Antibody design against an I9 family protease inhibitor

The target is a protease inhibitor I9 family protein from a Chloroflexota bacterium.

Target sequence: MEILDELRVRLEKNPSATVNLIVRTQDDPRNHAAHLESRGITIRHTYSLISGIAIQAAASDALALAREPWVISMEEDKVVHTL

Starting Fv, with heavy chain (HC) and light chain (LC) each numbered sequentially: VH: EVQLVESGGGLVKPGGSLKLSCAASGFTFSNYEMSWVRQSPEKRLEWVAEVGGSGGYTYYPDTLTGRFTISRDNAKNTLYLEMTSLRSEDTAMYYCASDDDGTDYWGQGTLVTVSA VL: DIVMTQSPSSLAVSVGEKVTMSCRSSQSLYLPIFKIDFLAWFQQKPGQSPKMLIYWASTRYSGVPDRFTGSGSGTDFTLTISSVQAEDLAVYYCKQELGSYTFGGGTKLEIK

The predicted pose of the binder on its target:
């Protein structure tokens, strides 16, 4: 599982913070939607053809998700400023 | 053959309510995120709501939060849009559409007219 | 919200002519993790629902003729029809697909 050191450290330091992430998955992200929802993780969008999913989660939940065998990588989804 | 067929549109007074339905066939409905998209009389397209394949998560534009509710019944292969507190600016053709990248399923639309 | 601006609002051409139309987004549609611009083009013929022509800025949807080409990146995108046919009479919309989807106002293509 690939994650930038800066992001991982920030998640570890602030486990209750809400973060927006893009996750690359090993397979179709729709196979994992129920798992994510059961953990209270918000699914913002799925990218089925390219095996990715945009989520909003607590940092502690994101770190736990990083240990799942179907998670290939995580990046911070840079928040798009509204107008 | 993929088909999406909307129904439930009609004429309603301001402040009224409608529930739209979309019957899906020809694909595995529960695999697809689904949306409602509306088109105004001026031909502007606006995304209205999205629901995940399981029905467990939904999204709305901030301006529509609280008035519209999307839902689905995967046993009946049906998508719904419940609209309340309708306003004249909600007058539009309402389309049922698939939401996955690389797929493009649209219905033919159902017309909602909100007029005194 | 990501604002999508299309130009021109309308144009008229003869069969066989090349046309280009523009779509600009208020912010980049590029996601580095995928190396993809999340911009789609739709065609809506009179009396029909929209149909996807292009996704990921430049990938033709299944069954779309080669005369339709999407190009551009970041915030500036172009749809080109290399040799317009009579059946191309339509309004063309761009749509950003990053999230909280928004559409451009459309470009109406008329055939002289």
């Amino acid at each position: 599982m690939e994650i930038l050191d800066e992001l991982r450290v920030r998640l570890e330091k602030n486990p209750s913070a809400t973060v927006n992430l893009i996750v690359r998955t090993q397979d179709d992200p729709r196979n994992h939607a129920a798992h994510l929802e059961s953990r209270g993780i918000t699914i913002r969008h799925t990218y089925s053809l390219i095996s990715g999913i945009a989520i909003q989660a607590a940092a502690s939940d994101a770190l736990a998700l990083a240990r799942e065998p179907w998670v290939i990588s995580m990046e911070e989804d840079k928040v798009v400023h509204t107008l | 053959e993929v088909q999406l067929v909307e129904s439930g549109g009609g004429l309603v007074k301001p402040g009224g309510s409608l529930k739209l339905s979309c019957a899906a066939s020809g694909f595995t409905f529960s695999n697809y995120e689904m949306s409602w998209v509306r088109q105004s009389p001026e031909k502007r397209l606006e995304w209205v709501a999205e629901v995940g394949g399981s029905g467990g998560y939904t999204y709305y534009p901030d301006t529509l939060t609280g008035r519209f509710t999307i839902s689905r019944d995967n046993a009946k292969n049906t998508l719904y849009l419940e609209m309340t507190s309708l306003r004249s600016e909600d007058t539009a053709m309402y389309y049922c559409a698939s939401d996955d990248d690389g797929t493009d399923y649209w219905g033919q639309g159902t017309l909602v007219t909100v007029s005194a | 919200d990501i604002v999508m601006t299309q130009s021109p609002s309308s144009l008229a051409v003869s069969v066989g002519e090349k046309v280009t139309m523009s779509c600009r987004s208020s912010q980049s549609l590029y996601l580095p993790i995928f190396k993809i611009d999340f911009l789609a083009w739709f065609q809506q013929k009179p009396g029909q629902s929209p149909k996807m022509l292009i996704y990921w800025a430049s990938t033709r949807y299944s069954g779309v003729p080669d005369r339709f080409t999407g190009s551009g990146s970041g915030t500036d995108f172009t749809l080109t029809i290399s040799s317009v046919q009579a059946e191309d009479l339509a309004v063309y919309y761009c749509k950003q697909e990053l999230g909280s989807y928004t559409f451009g106002g459309g470009t109406k293509l008329e055939i002289k």

Nothing here is measured in a lab: every structure, and every effect on binding, is a computed prediction.

1. We begin with HC D101W. This CDR-H3 aspartate rests against the target's Y47 and L49 and hydrogen-bonds to the backbone of S48 and L49. Predicted affinity falls. The model no longer places the antibody reliably, perhaps because tryptophan is too bulky to sit against this loop.

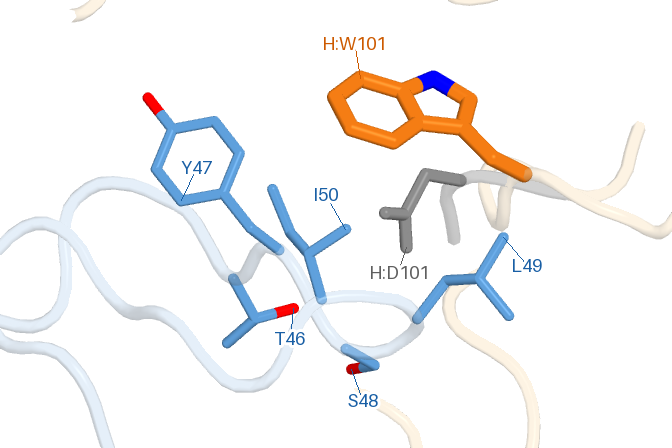
HC D101W near target residues T46 to I50, with the old side chain gray, the new one orange and the target blue. Dashes in these pictures mark polar contacts in a single prediction; the discussion ignores those that don't recur across predictions.

2. Next comes HC N31Y + D100R. N31 makes a backbone hydrogen bond to target R30, and D100 forms a salt bridge with it. Predicted binding is unchanged. Y31 keeps the bond and leans on R30, while R100 hydrogen-bonds to target H45, which loses its bond to LC Y101. Gains and losses may cancel.

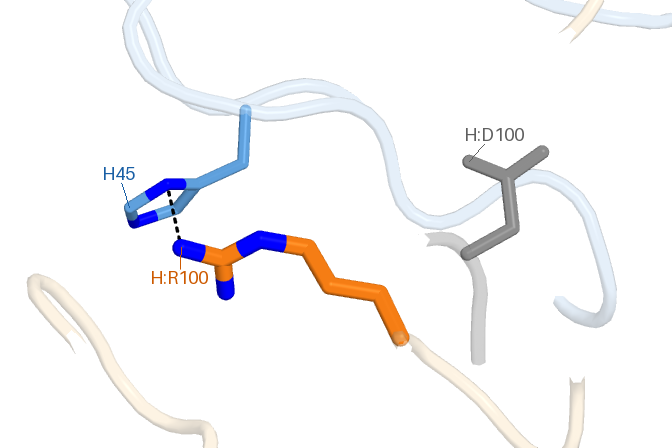
HC D100R beside target H45, with the old binder laid onto the new pose.

3. HC D100E + D101G alters both the salt bridge to target R30 and the contacts with target Y47 to L49. Predicted affinity holds level. Both new residues only graze the target, so the aspartates' contacts appear dispensable here. That suggests bulk is the trouble in step 1.

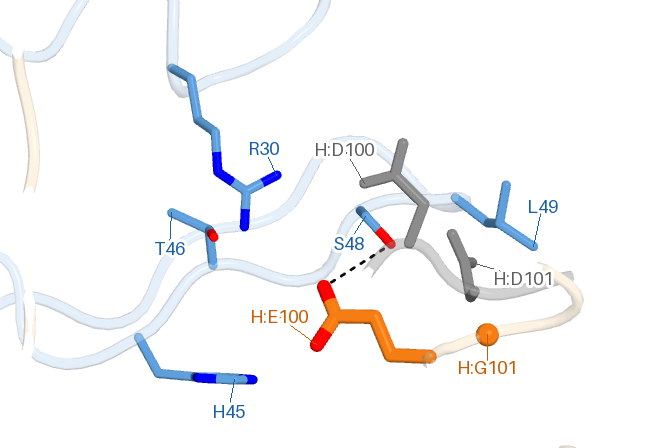
HC D100E + D101G near target R30, H45, T46, S48 and L49, with the old binder superimposed.

4. HC Y59I replaces a CDR-H2 tyrosine that lies against target R44 and hydrogen-bonds to its backbone. Predicted binding stays about the same. Isoleucine still touches R44, but the hydrogen bond goes, as does HC D100's salt bridge. Neither seems essential.

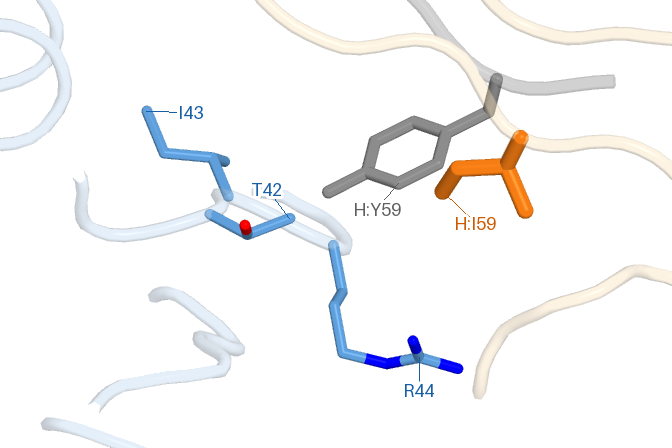
HC Y59I beside target T42, I43 and R44.

5. HC N31W changes the CDR-H1 residue whose backbone bonds to target R30. Predicted affinity hardly moves. Tryptophan lies against R30, while HC D100 loses its salt bridge and HC D101 its packing with target L49. A ring here seems to offer no net gain.

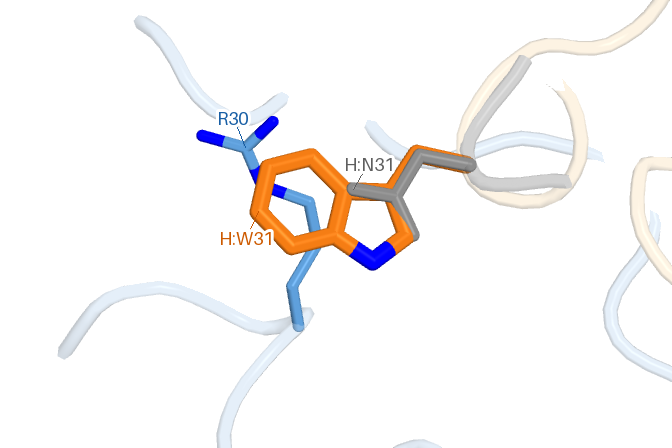
HC N31W beside target R30, with the old binder superimposed.

6. In CDR-H2 we try HC S54H + G56N. S54 hydrogen-bonds to target E37, which G56 brushes. The result is similar predicted binding. H54 finds no lasting partner and N56 only skims target A33, A34 and E37, so this helix probably contributes little.

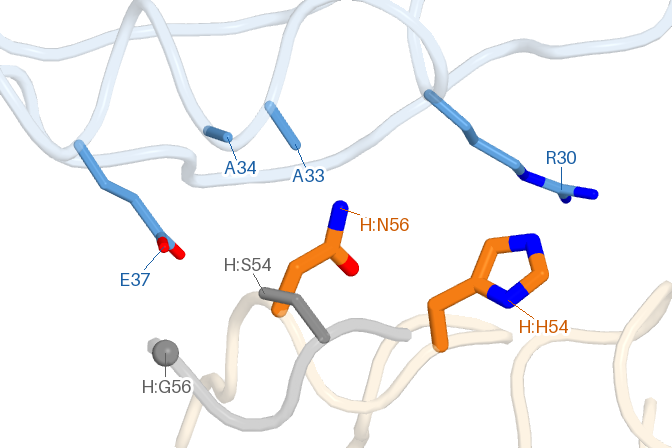
HC S54H + G56N near target R30, A33, A34 and E37.

7. HC D100N removes the charge that pairs with target R30. Predicted affinity is steady. Asparagine makes only a faint contact with target H45. The salt bridge is evidently worth little, as is common for ion pairs exposed to water.

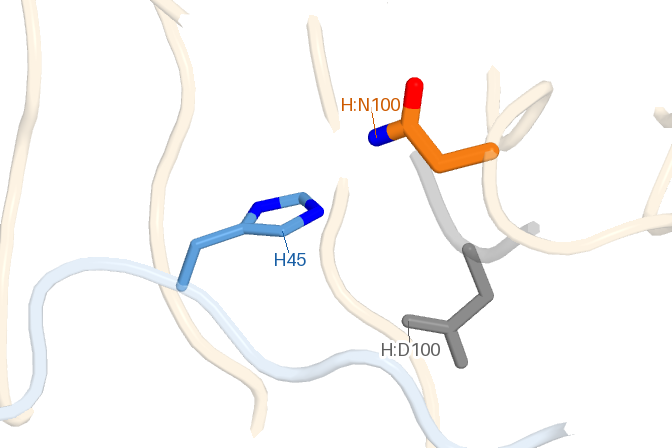
HC D100N beside target H45, with the old binder superimposed.

8. LC L98I changes a CDR-L3 leucine that just reaches target Y47. Predicted affinity rises, and this becomes the baseline. Isoleucine meets target V79, and HC Y59 meets H81. HC D100 trades R30 for a hydrogen bond to H45, and HC Y57 leaves I43. The new hydrophobic contact may help, though the wider rearrangement could matter too.

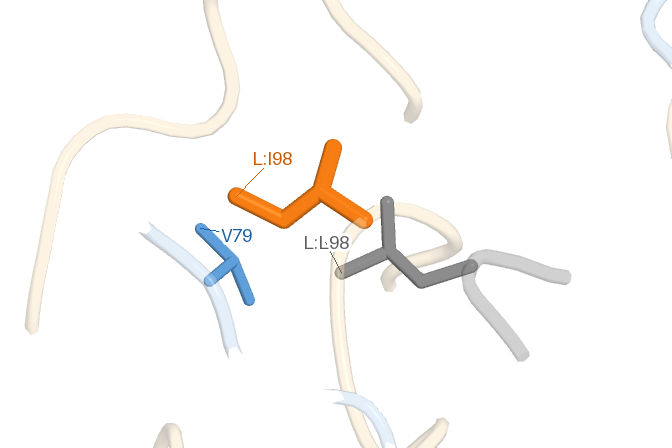
LC L98I beside target V79.

9. Now we try HC Y59N + LC Y55V. Y59 bonds to the backbone of target R44 and touches H81, while Y55, in the framework, grazes target L49. Predicted binding is stronger, and both changes are kept. Neither new residue holds a steady target contact. HC Y32 now meets R30, and HC D100 leaves H45 to bond with R30 and S48. Removing the rings may let the antibody settle differently, but we cannot separate their effects.

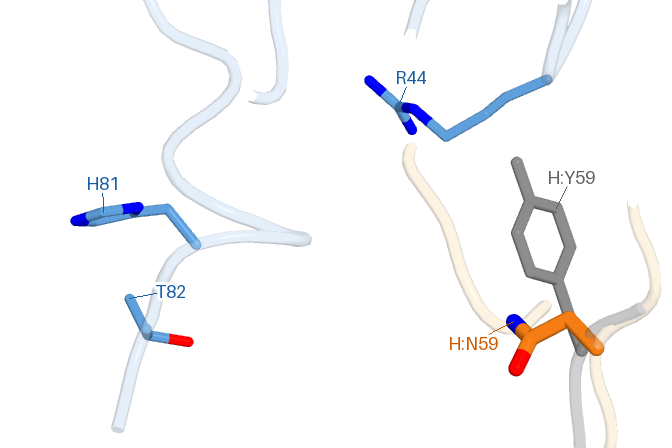
HC Y59N near target R44, H81 and T82.

10. LC L31W + I33Q takes us to CDR-L1, where L31 brushes target I22 and I33 nestles among I22, R24, M74 and E75. Predicted affinity falls. W31 reaches I22, E75, D77 and V79, but Q33 keeps only E75. Despite some gains elsewhere, LC F34, F38 and W56 lose Y47, I50 and L49 respectively. The pair probably disturbs the hydrophobic fit.

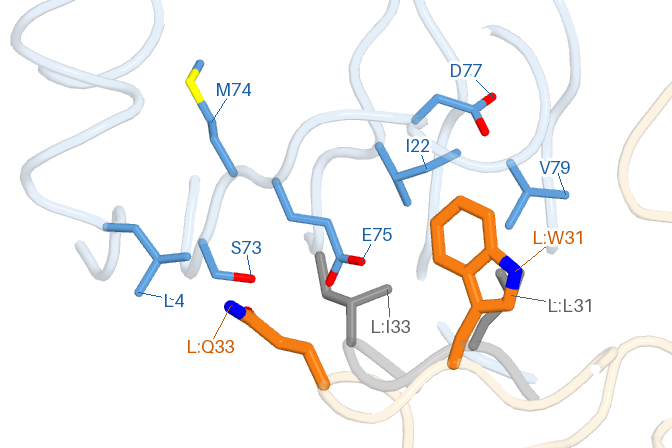
LC L31W + I33Q near target I22, E75, D77 and V79.

11. In HC N31S + G52R, the old asparagine rests on target R30 and the glycine is just within reach of I43. Predicted binding is weaker. R52 gains a salt bridge to target E37 and presses against I43, but S31 scarcely reaches R30 and HC Y32 loses it. The new ion pair may not repay those losses or the cost of replacing a flexible glycine.

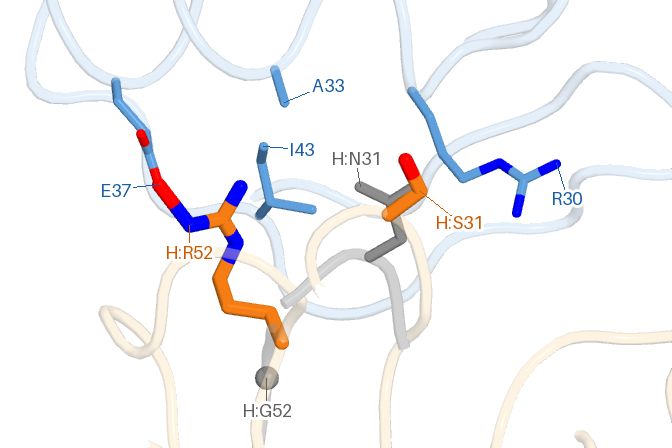
HC N31S + G52R near target R30, A33, E37 and I43.

12. We combine HC D101R + LC F34V. D101 touches target Y47 and bonds to the S48 backbone, while F34 contacts target I22, R24, Y47, I50 and G52. Predicted affinity falls. The pose shifts, with R101 only grazing T46 and V34 touching R24 and making a backbone bond to E75. LC I33 gains E2 but loses I22, R24 and M74. Bulk at HC 101 would fit step 1, though either change could be responsible.

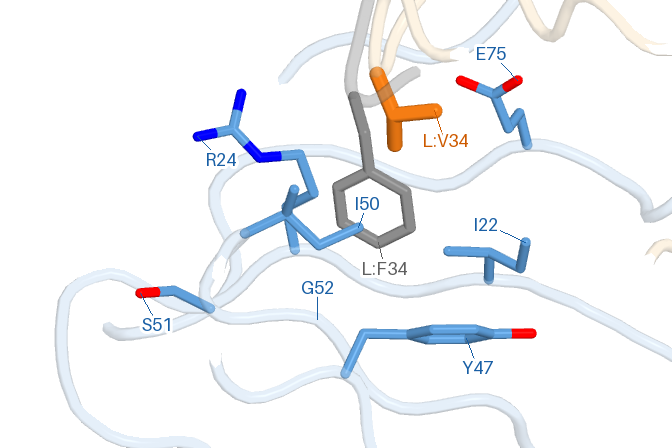
LC F34V near target I22, R24, Y47, I50 and E75.

13. HC G53M adds a side chain where CDR-H2 has no stable target contact. Predicted binding remains comparable. Methionine settles against target I43 and T46, and the contacts do not explain why this brings no gain.

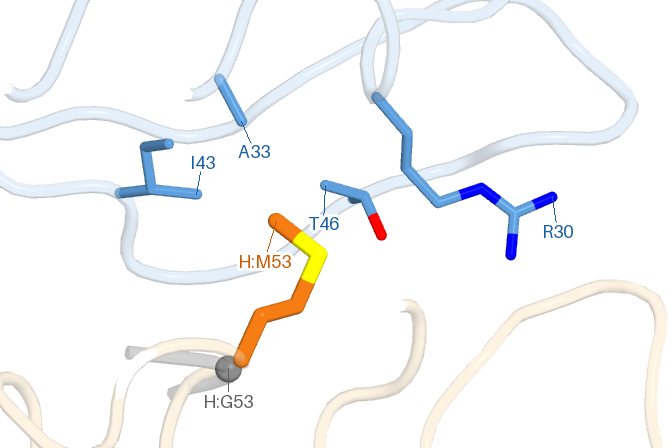
HC G53M near target R30, A33, I43 and T46.

14. HC Y32F takes the hydroxyl off a ring lying against target R30. Predicted affinity is essentially unchanged. Phenylalanine keeps only a glancing contact, again suggesting that R30 is peripheral.

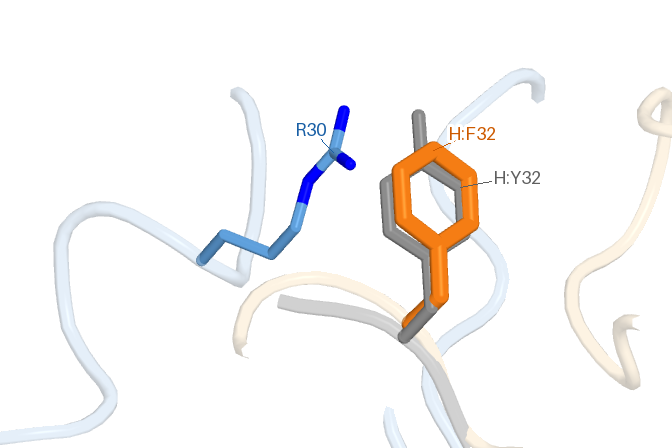
HC Y32F beside target R30.

15. Back in CDR-H3, we try HC D100N + G102R. D100 pairs with target R30 and hydrogen-bonds to S48, while G102 brushes L49. Predicted affinity rises, and both changes enter the baseline. N100 only skims the target, but R102 lies along L49, plausibly using its long aliphatic stem. HC E33 gains a bond to S48, and HC Y57 moves from T42 to I43 and H45. The neutral result of step 7 points toward arginine, but that was on another baseline, and G102R is not tested alone.

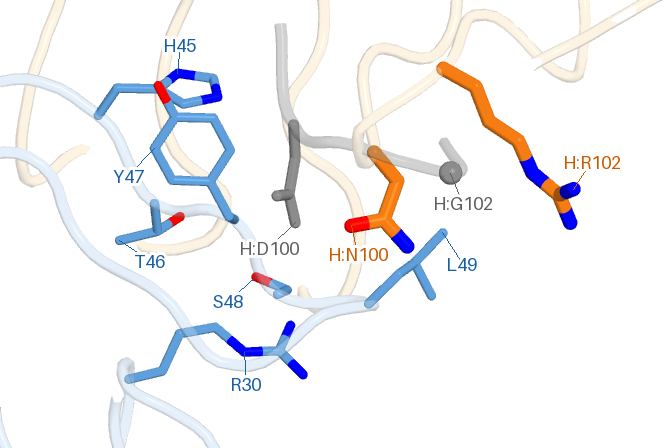
HC D100N + G102R near target R30 and H45 to L49.

16. LC F34L replaces the ring that contacts target I22, R24, Y47, I50 and G52. Predicted binding is stronger, and we keep the change. The pose shifts, with leucine retaining I22 and making a backbone hydrogen bond to E75. HC E33 gives up S48 for H45 and the T46 backbone, and HC N31 loses its bond to R30. Valine also bonds to E75 in step 12, so that bond is no guarantee. Leucine may suit the shifted pose by staying on I22, though the accompanying D101R clouds the comparison.

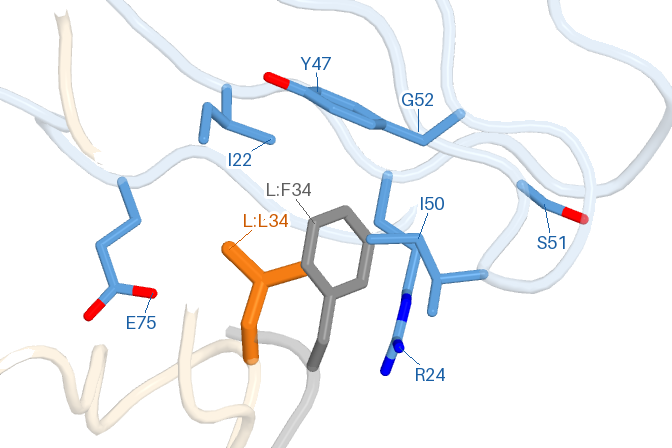
LC F34L near target I22, R24, Y47, I50 and E75.

The best design overall carries HC Y59N + D100N + G102R and LC F34L + Y55V + L98I. Its predicted binding is far stronger than at the start, with moderate confidence in the modelled interface.

Final sequence: VH: EVQLVESGGGLVKPGGSLKLSCAASGFTFSNYEMSWVRQSPEKRLEWVAEVGGSGGYTNYPDTLTGRFTISRDNAKNTLYLEMTSLRSEDTAMYYCASDNDRTDYWGQGTLVTVSA VL: DIVMTQSPSSLAVSVGEKVTMSCRSSQSLYLPILKIDFLAWFQQKPGQSPKMLIVWASTRYSGVPDRFTGSGSGTDFTLTISSVQAEDLAVYYCKQEIGSYTFGGGTKLEIK

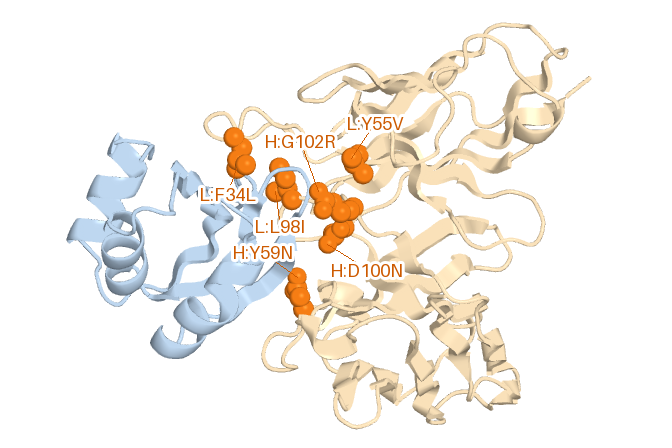
The final complex, with the target pale blue, the binder pale orange and the changed side chains as orange spheres.

So what does this target want? The predictions favor nonpolar cover for its I22, Y47, L49 and I50. LC L34 and F38 take I22, LC I36 and W56 take I50, and W56 also meets Y47. At LC 34 they prefer leucine to phenylalanine, and at LC 98 isoleucine to leucine, although I98 has no firm contact in the final pose. LC L31 and I33 lie against target E75, which also hydrogen-bonds to the backbone of LC I33 and L34.

On the heavy chain, the predictions favor a small residue at 101, where aspartate bonds to the backbone of target S48 to I50, and arginine at 102 lying across S48 and L49, alongside a neutral N100. HC E33 provides hydrogen bonds to target H45 and T46, and HC Y57 covers T42 and R44, though neither position is varied.

The predictions argue against bulk at HC 101, and against tryptophan at LC 31 combined with glutamine at LC 33. They offer little reward for pursuing target R30 or E37, and a design with more contacts is not reliably a stronger predicted binder.